Our target is a DUF2059 domain-containing protein from an unclassified Alteromonas, possibly just one domain of it: MKYIVFLLTFISNIVLANTQIYELLEANGAKAHFAQSQEKMAAITIALDPKLAAHEKTVKEWASTYFAWEQIRESLVPIYESKFTADEIEELIEFYRTGSDPSFYETQTGKKLKNLQPLINQEFIAAGHRYMITVSPHLEEMINTKKDL

And here is the 64-residue minibinder we start from: MLTKEERKKKMEEAEKIFDKIAKEIIEEVKNNEGEDEKSKKELRREAIAILFTLWFFLPPYYIL

Here is the predicted structure of the unmutated complex.
Amino acid sequence: MKYIVFLLTFISNIVLANTQIYELLEANGAKAHFAQSQEKMAAITIALDPKLAAHEKTVKEWASTYFAWEQIRESLVPIYESKFTADEIEELIEFYRTGSDPSFYETQTGKKLKNLQPLINQEFIAAGHRYMITVSPHLEEMINTKKDL
Amino acid sequence: MLTKEERKKKMEEAEKIFDKIAKEIIEEVKNNEGEDEKSKKELRREAIAILFTLWFFLPPYYIL
Repeated sequence: MKYIVFLLTFISNIVLANTQIYELLEANGAKAHFAQSQEKMAAITIALDPKLAAHEKTVKEWASTYFAWEQIRESLVPIYESKFTADEIEELIEFYRTGSDPSFYETQTGKKLKNLQPLINQEFIAAGHRYMITVSPHLEEMINTKKDL
Repeated sequence: MLTKEERKKKMEEAEKIFDKIAKEIIEEVKNNEGEDEKSKKELRREAIAILFTLWFFLPPYYIL
């Protein structure tokens, strides 16, 4: 009982806290970039391994399952949640939505963003690497399941 | 000052650079993979992981 309530409370808090960061990722252009991920991954996977062309439907299903924006954005949330308060995230959203006025970098939040940029870049790289380790085994599993059917 | 449209344009430019790098890596894999099926499969997986890692790297340079 108490572990189930703890887990549900934890999951609910993650979802509520994440809505603001999803808005930031839309405002700053990350959503538009990563929305192309499933098409890119399917195309690159088949280009590197032409034998997978015989399994193109499964490759596209794998790509749409694991590289949809709704999946990818979860890997990005901790990068911003760990570094900015809710008020600072709202300032970032406004900055990106209103044309990214350079005077923003004179503010406390703007200076913080500029100072953290190298770490944010490193954490984006690390997130991509961890994401691929997690999702790449599923393609072979999906192909093997379809062979059994 | 970057407008929403100018930021989108810079993202598209970076994505074109990514496409060029992806083509080069795919060609390098094909030119350097041997005949051993296990080794080919592992090289291809490494190339996919590198490219997707690079794909994650692009947005931070346009968001700032």

The site is mostly helical. The binder's second helix lies along a largely hydrophobic surface that includes target F34, M41, I44, L48, F124 and M132, while its first helix reaches polar target residues such as H33, Q36, K40 and S100. Every structure and outcome we discuss comes from computational prediction, not from measurement. We compare each variant with the best design so far, which I'll call the template.

We begin with R7F + R45Y + W55L. Binder R7 touches target Y96 and S100, R45 forms a salt bridge with target E140, and W55 lies against target H33, F34, Q36 and K40 while hydrogen bonding to S37. This variant ranks far lower. No reliable binding mode emerges, and with three substitutions at once, we can't assign the blame.

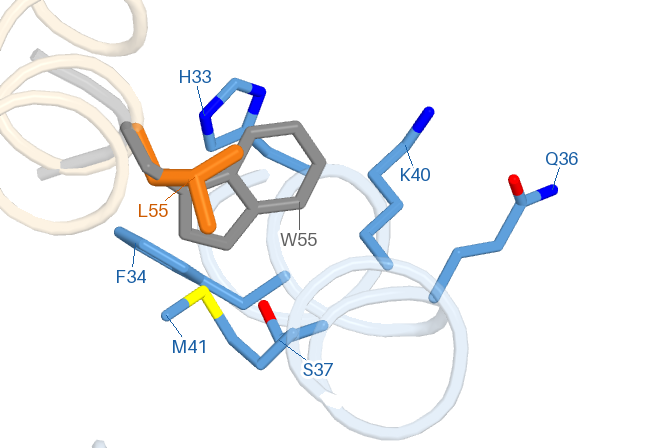
W55L, with the old side chain in gray, the new one in orange, and target H33, F34, Q36, S37, K40 and M41 in blue. Dashes in these pictures mark polar contacts in a single prediction; a bond that most other predictions lack is treated as absent in the text.

Now take W55S alone, which puts a small polar residue in place of the ring lying between target H33 and K40. It is predicted to destabilize the complex greatly, and again the binder cannot be placed with confidence. Serine can hydrogen bond, but it probably has neither the reach nor the surface to stand in for an indole.

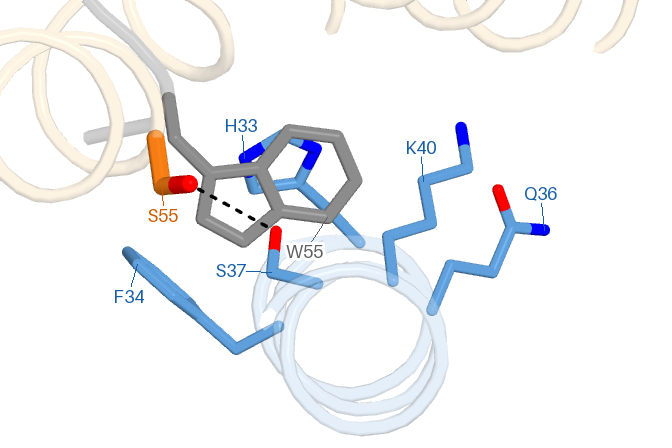
W55S beside target H33, F34, Q36, S37 and K40.

Next door, F56V shrinks a phenylalanine that touches target F34, I72, L76, F124, A127 and G128. The variant ranks far higher and becomes the template. Valine keeps only target F34, F124 and G128. Elsewhere, binder A49 meets target M132 and the backbone of binder L2 bonds to target S100, although binder I63 loses contacts. Perhaps the ring is too bulky here, and valine lets the whole binder settle. Notice that a residue can touch less and still serve the design better.

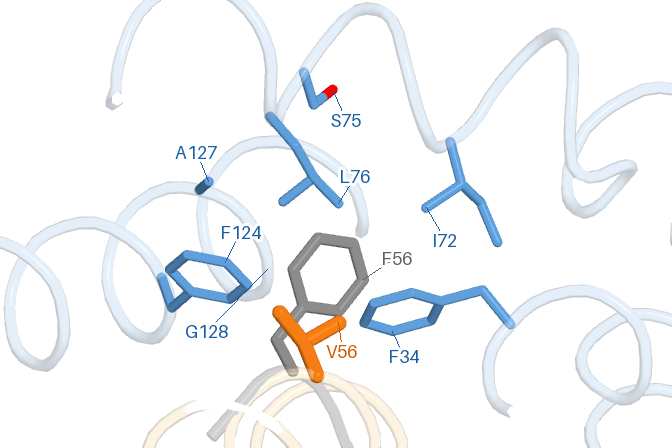
F56V among target F34, I72, L76, F124, A127 and G128.

On this template, W55Y offers a different aromatic ring where tryptophan covers the target helix from H33 to K40 and bonds to S37. The result ranks far lower, with no dependable placement of the binder. Aromatic character alone seems insufficient, so the size of the indole or the position of its NH may be what matters.

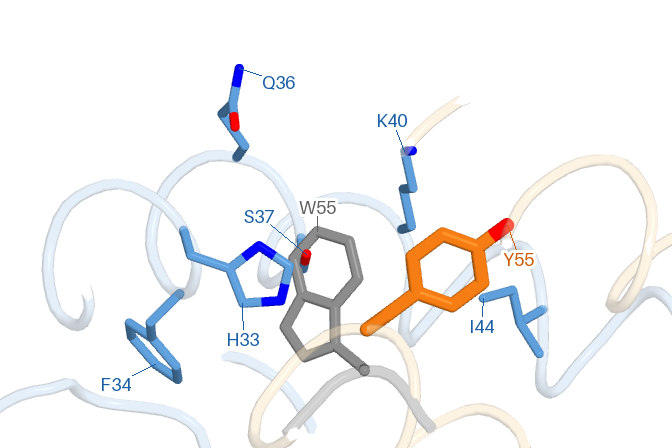
W55Y with target H33, F34, Q36, S37, K40 and I44.

Consider I48L + T53V + V56F. Binder I48 touches target T45 and L48, T53 touches target I125, and V56 sits against target F34, F124 and G128. Together these substitutions are predicted to destabilize the complex. The new leucine reaches target M41, I44 and M132, V53 meets target H129, and F56 regains its old neighbors, while the bond from binder L2 to target S100 disappears. The returning phenylalanine is the natural suspect, though this variant doesn't isolate it.

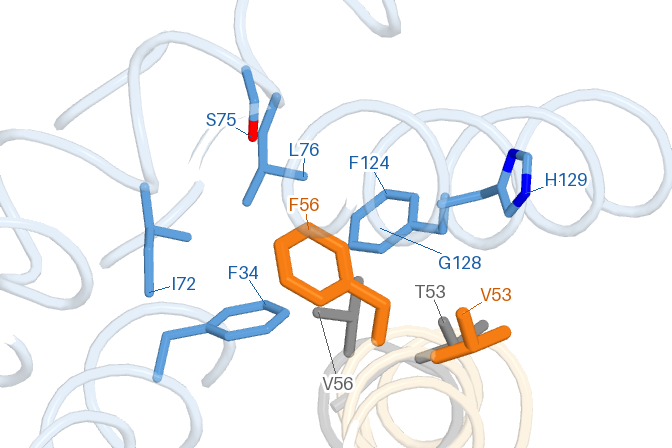
V56F and T53V near target F34, I72, L76, F124, G128 and H129.

What about W55L by itself? An aliphatic side chain replaces the ring that rests on target H33, F34, Q36, S37 and K40. The substitution is predicted to destabilize the complex severely, and it leaves no trustworthy pose to inspect. Hydrophobicity is apparently not enough either, as leucine has no flat face and no side-chain hydrogen bond donor.

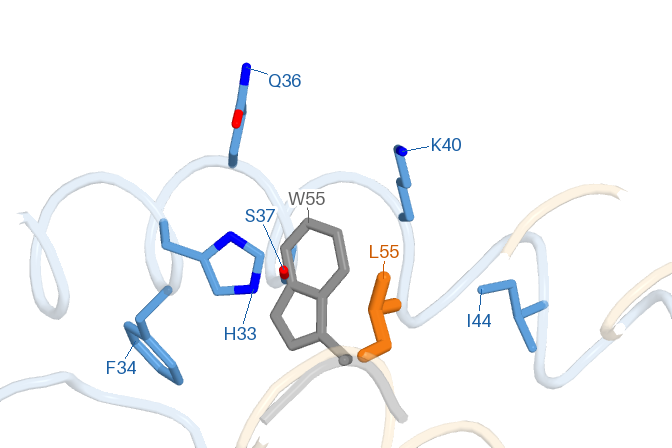
W55L alongside target H33, F34, Q36, S37, K40 and I44.

Over on the first helix, R7K changes an arginine that leans on target Y96 and hydrogen bonds to its backbone and to target S100. This one ranks lower. Lysine keeps the bond to S100 but loses Y96, and binder L2 loses its own bond to S100. Since the charge is the same, the broad guanidinium group, with its several donors, is probably what suits this spot.

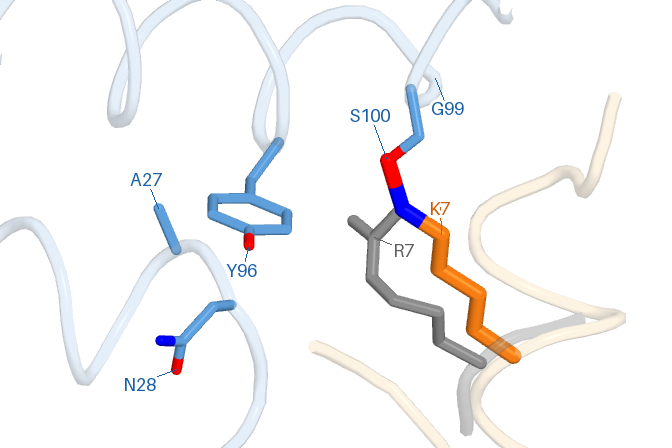
R7K near target A27, N28, Y96, G99 and S100.

In W55N + L58H + L64Y, we change the tryptophan bonded to target S37, a leucine touching target H33, and the terminal leucine touching target N28 and Y96. The combination ranks far lower. Its binding mode is too uncertain to read. Losing the tryptophan could account for that, so we learn little about the other two positions.

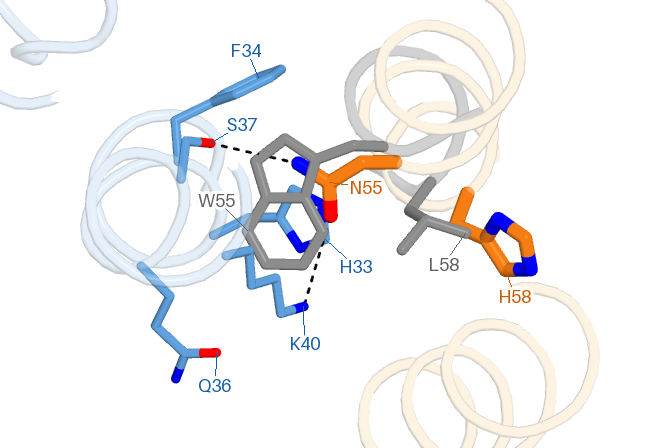
W55N and L58H with target H33, F34, Q36, S37 and K40.

R7V + A47L + P60L samples widely separated spots: binder R7 at target Y96 and S100, A47 at target L48, and P60 at target N121 and F124. It is predicted to destabilize the complex strongly. Both new leucines keep their predecessors' partners, but V7 makes no lasting contact, and binder L2 and K30 lose hydrogen bonds to the target. The missing arginine likely contributes, and replacing a rigid proline may add to the cost.

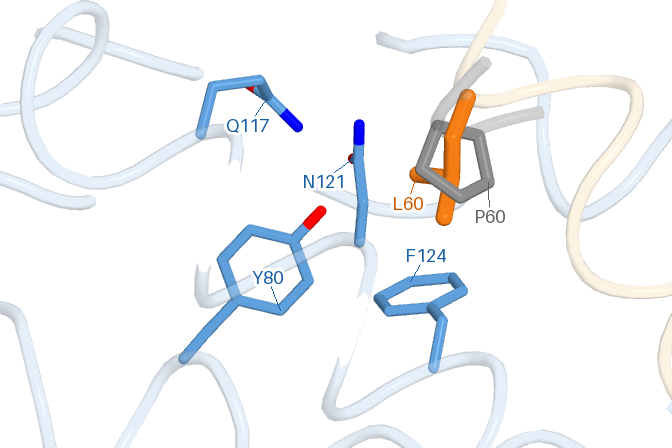
P60L beside target Y80, Q117, N121 and F124.

At the binder's tail, L64S puts serine where leucine rests on target N28 and Y96. The variant ranks lower. Serine only grazes target Q117, and the bond between binder L2 and target S100 goes too. A larger, nonpolar side chain presumably helps hold this end in place.

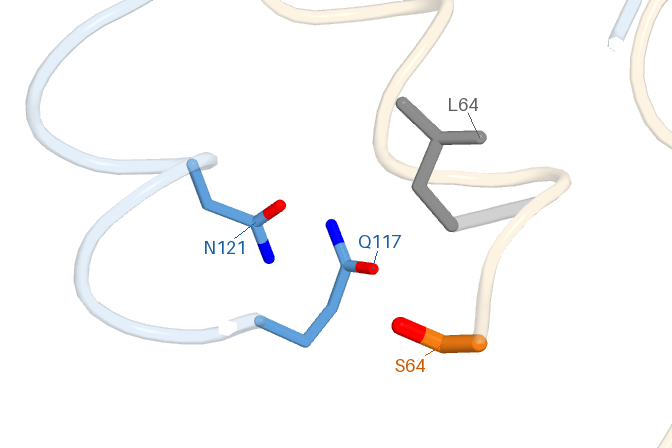
L64S near target Q117 and N121, with the old binder overlaid on the new pose.

Let's look at I48L + A49I + W55L. In the template, binder I48 contacts target T45 and L48, A49 contacts target M132, and W55 spans the target stretch from H33 to K40. This design ranks far lower. The binder shifts, with its L48 keeping the same partners and its I49 adding target I133. L55 makes backbone hydrogen bonds, but packs only against target S37 and K40. Given what W55L does alone, it is the likeliest cause.

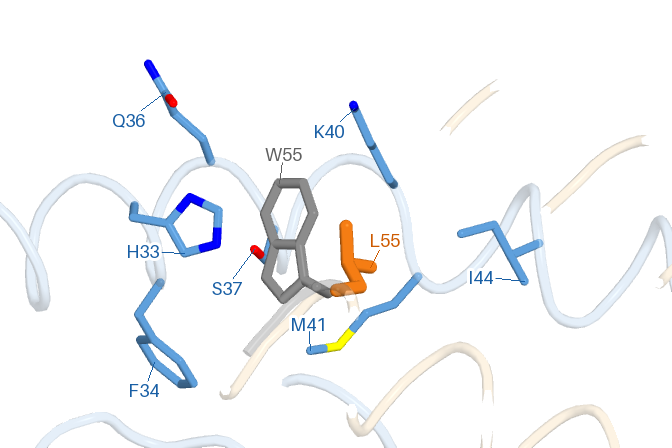
W55L among target H33, F34, Q36, S37, K40, M41 and I44.

Now M1P + I21V + I48L. Binder M1 lies along target G99 through P102, I21 has no persistent target contact, and I48 touches target T45 and L48. These substitutions are predicted to stabilize the complex, and all three enter the template. P1 retains just target P102, and V21 still makes no regular contact. Binder L48 gives up target T45 but gains M41, I44 and M132. Leucine branches farther from the backbone than isoleucine, which may fit this hydrophobic patch better. Still, I48L also appears in two lower-ranking variants and is never tested alone, so the credit belongs to the set.

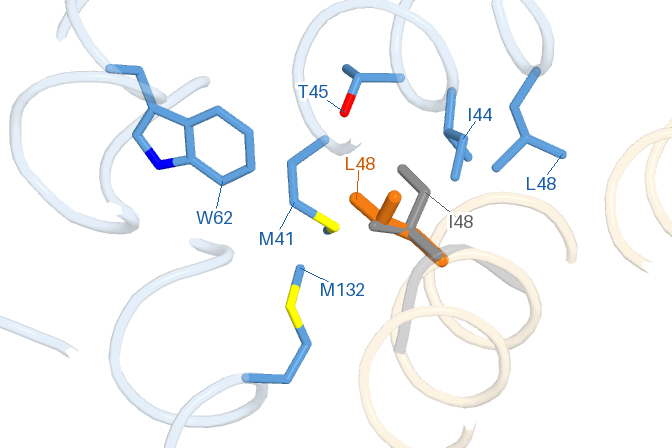
Binder I48L surrounded by target M41, I44, T45, L48, W62 and M132.

From there, P60I replaces the proline that sits against target N121 and F124. It ranks lower. Isoleucine touches the same residues, so the local contacts don't explain the result. Farther away, hydrogen bonds from binder R45 to target S136 and from the binder L64 backbone to target Y96 are lost. Proline's constrained backbone may help position the tail.

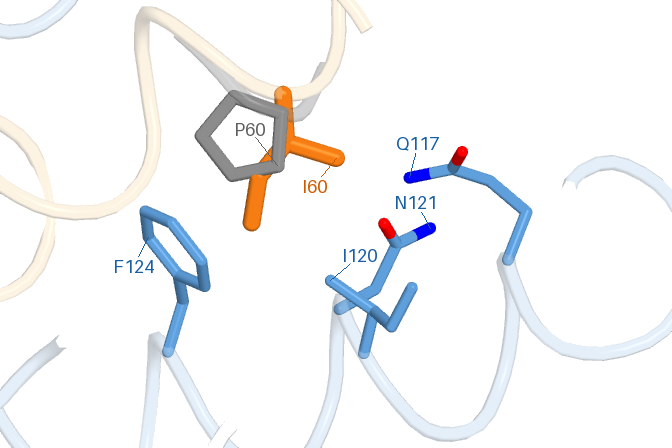
P60I next to target Q117, I120, N121 and F124.

P59L changes the neighboring proline, which contacts target H33 and F34. This substitution is predicted to destabilize the complex. Leucine adds target A30 and F124, yet binder R7 lets go of target Y96 and binder E15 loses its hydrogen bond to target H33. The extra bulk may win local contacts at the price of nudging the first helix out of position.

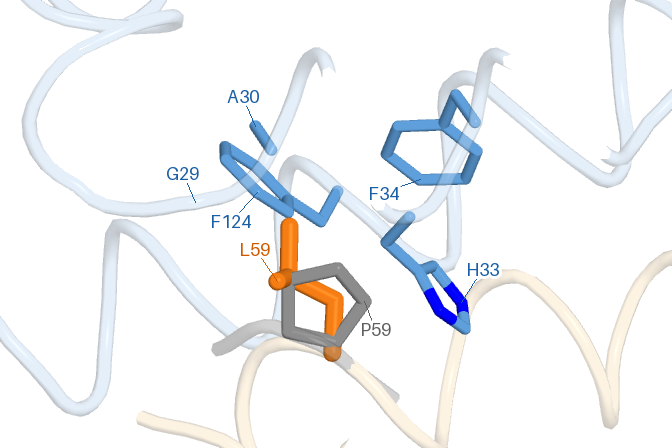
P59L with target G29, A30, H33, F34 and F124.

With L2K + W55L + P60I, we alter the leucine whose backbone bonds to target S100, the tryptophan over target H33 to K40, and the proline at target N121 and F124. The variant ranks far lower. K2 has no stable partner, L55 packs against target S37, K40 and M41 but no longer the H33 and F34 pair, and I60 trades target N121 for A30. Both W55L and P60I rank lower individually, so we can't judge L2K from this.

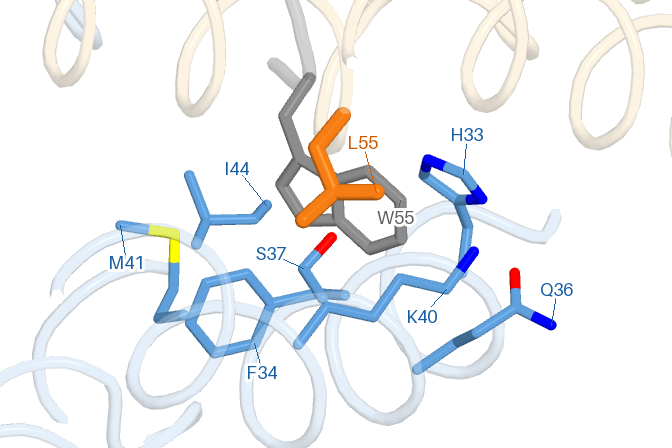
W55L and the target residues H33, F34, Q36, S37, K40, M41 and I44.

W55L + P59L + P60I changes that same tryptophan along with both prolines, which together touch target H33, F34, N121 and F124. It is predicted to destabilize the complex greatly. L55 holds on to target H33 and F34 but loses Q36, S37 and K40. L59 meets target A30, H33 and F124, and I60 keeps the proline's partners. Binder E15 and R45 gain salt bridges, while binder R7 loses bonds to the target backbone. Leucine at 55 seems able to cover only part of the tryptophan's footprint at a time.

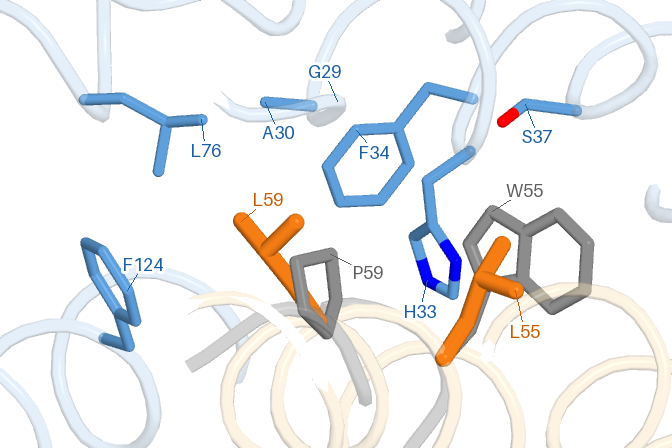
W55L and P59L near target G29, A30, H33, F34, S37 and F124.

So our best design carries M1P + I21V + I48L + F56V. It ranks far higher than the start, and its interface is predicted with confidence. Here is its sequence: PLTKEERKKKMEEAEKIFDKVAKEIIEEVKNNEGEDEKSKKELRREALAILFTLWVFLPPYYIL

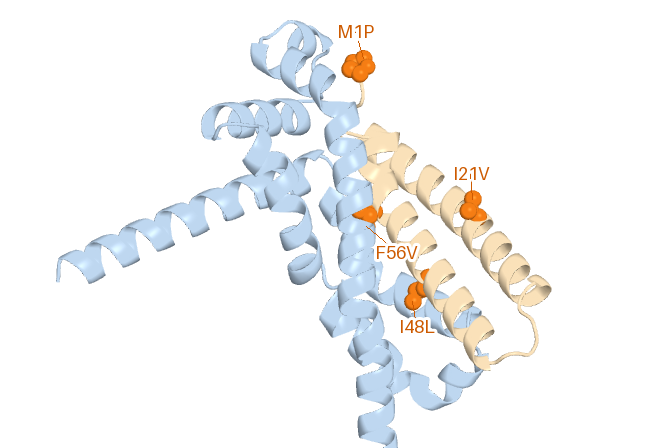
The whole final complex, with the target in pale blue, the binder in pale orange, and side chains that differ from the start as orange spheres.

What does this target want from a binder? Above all, the predictions favor tryptophan at binder position 55, spread along target H33 to K40 and hydrogen bonded to S37, with a compact valine beside it at 56. They favor arginine at 7, reaching target Y96 and S100, prolines at 59 and 60, and leucine over serine at 64. Leucine at 48 appears to suit the patch around target M41 and M132, though its support comes only in combination with M1P and I21V. Binder F52 sits among hydrophobic target residues, and binder D19 and R44 form salt bridges with target K40 and D49, respectively, but none of these positions is tested.

The predictions argue against serine, tyrosine or leucine at 55, phenylalanine at 56, lysine at 7, and bulkier aliphatic residues in place of P59 or P60. On this surface they favor side chains that fit while leaving the binder's other contacts in place, even when a larger residue would touch more of the target.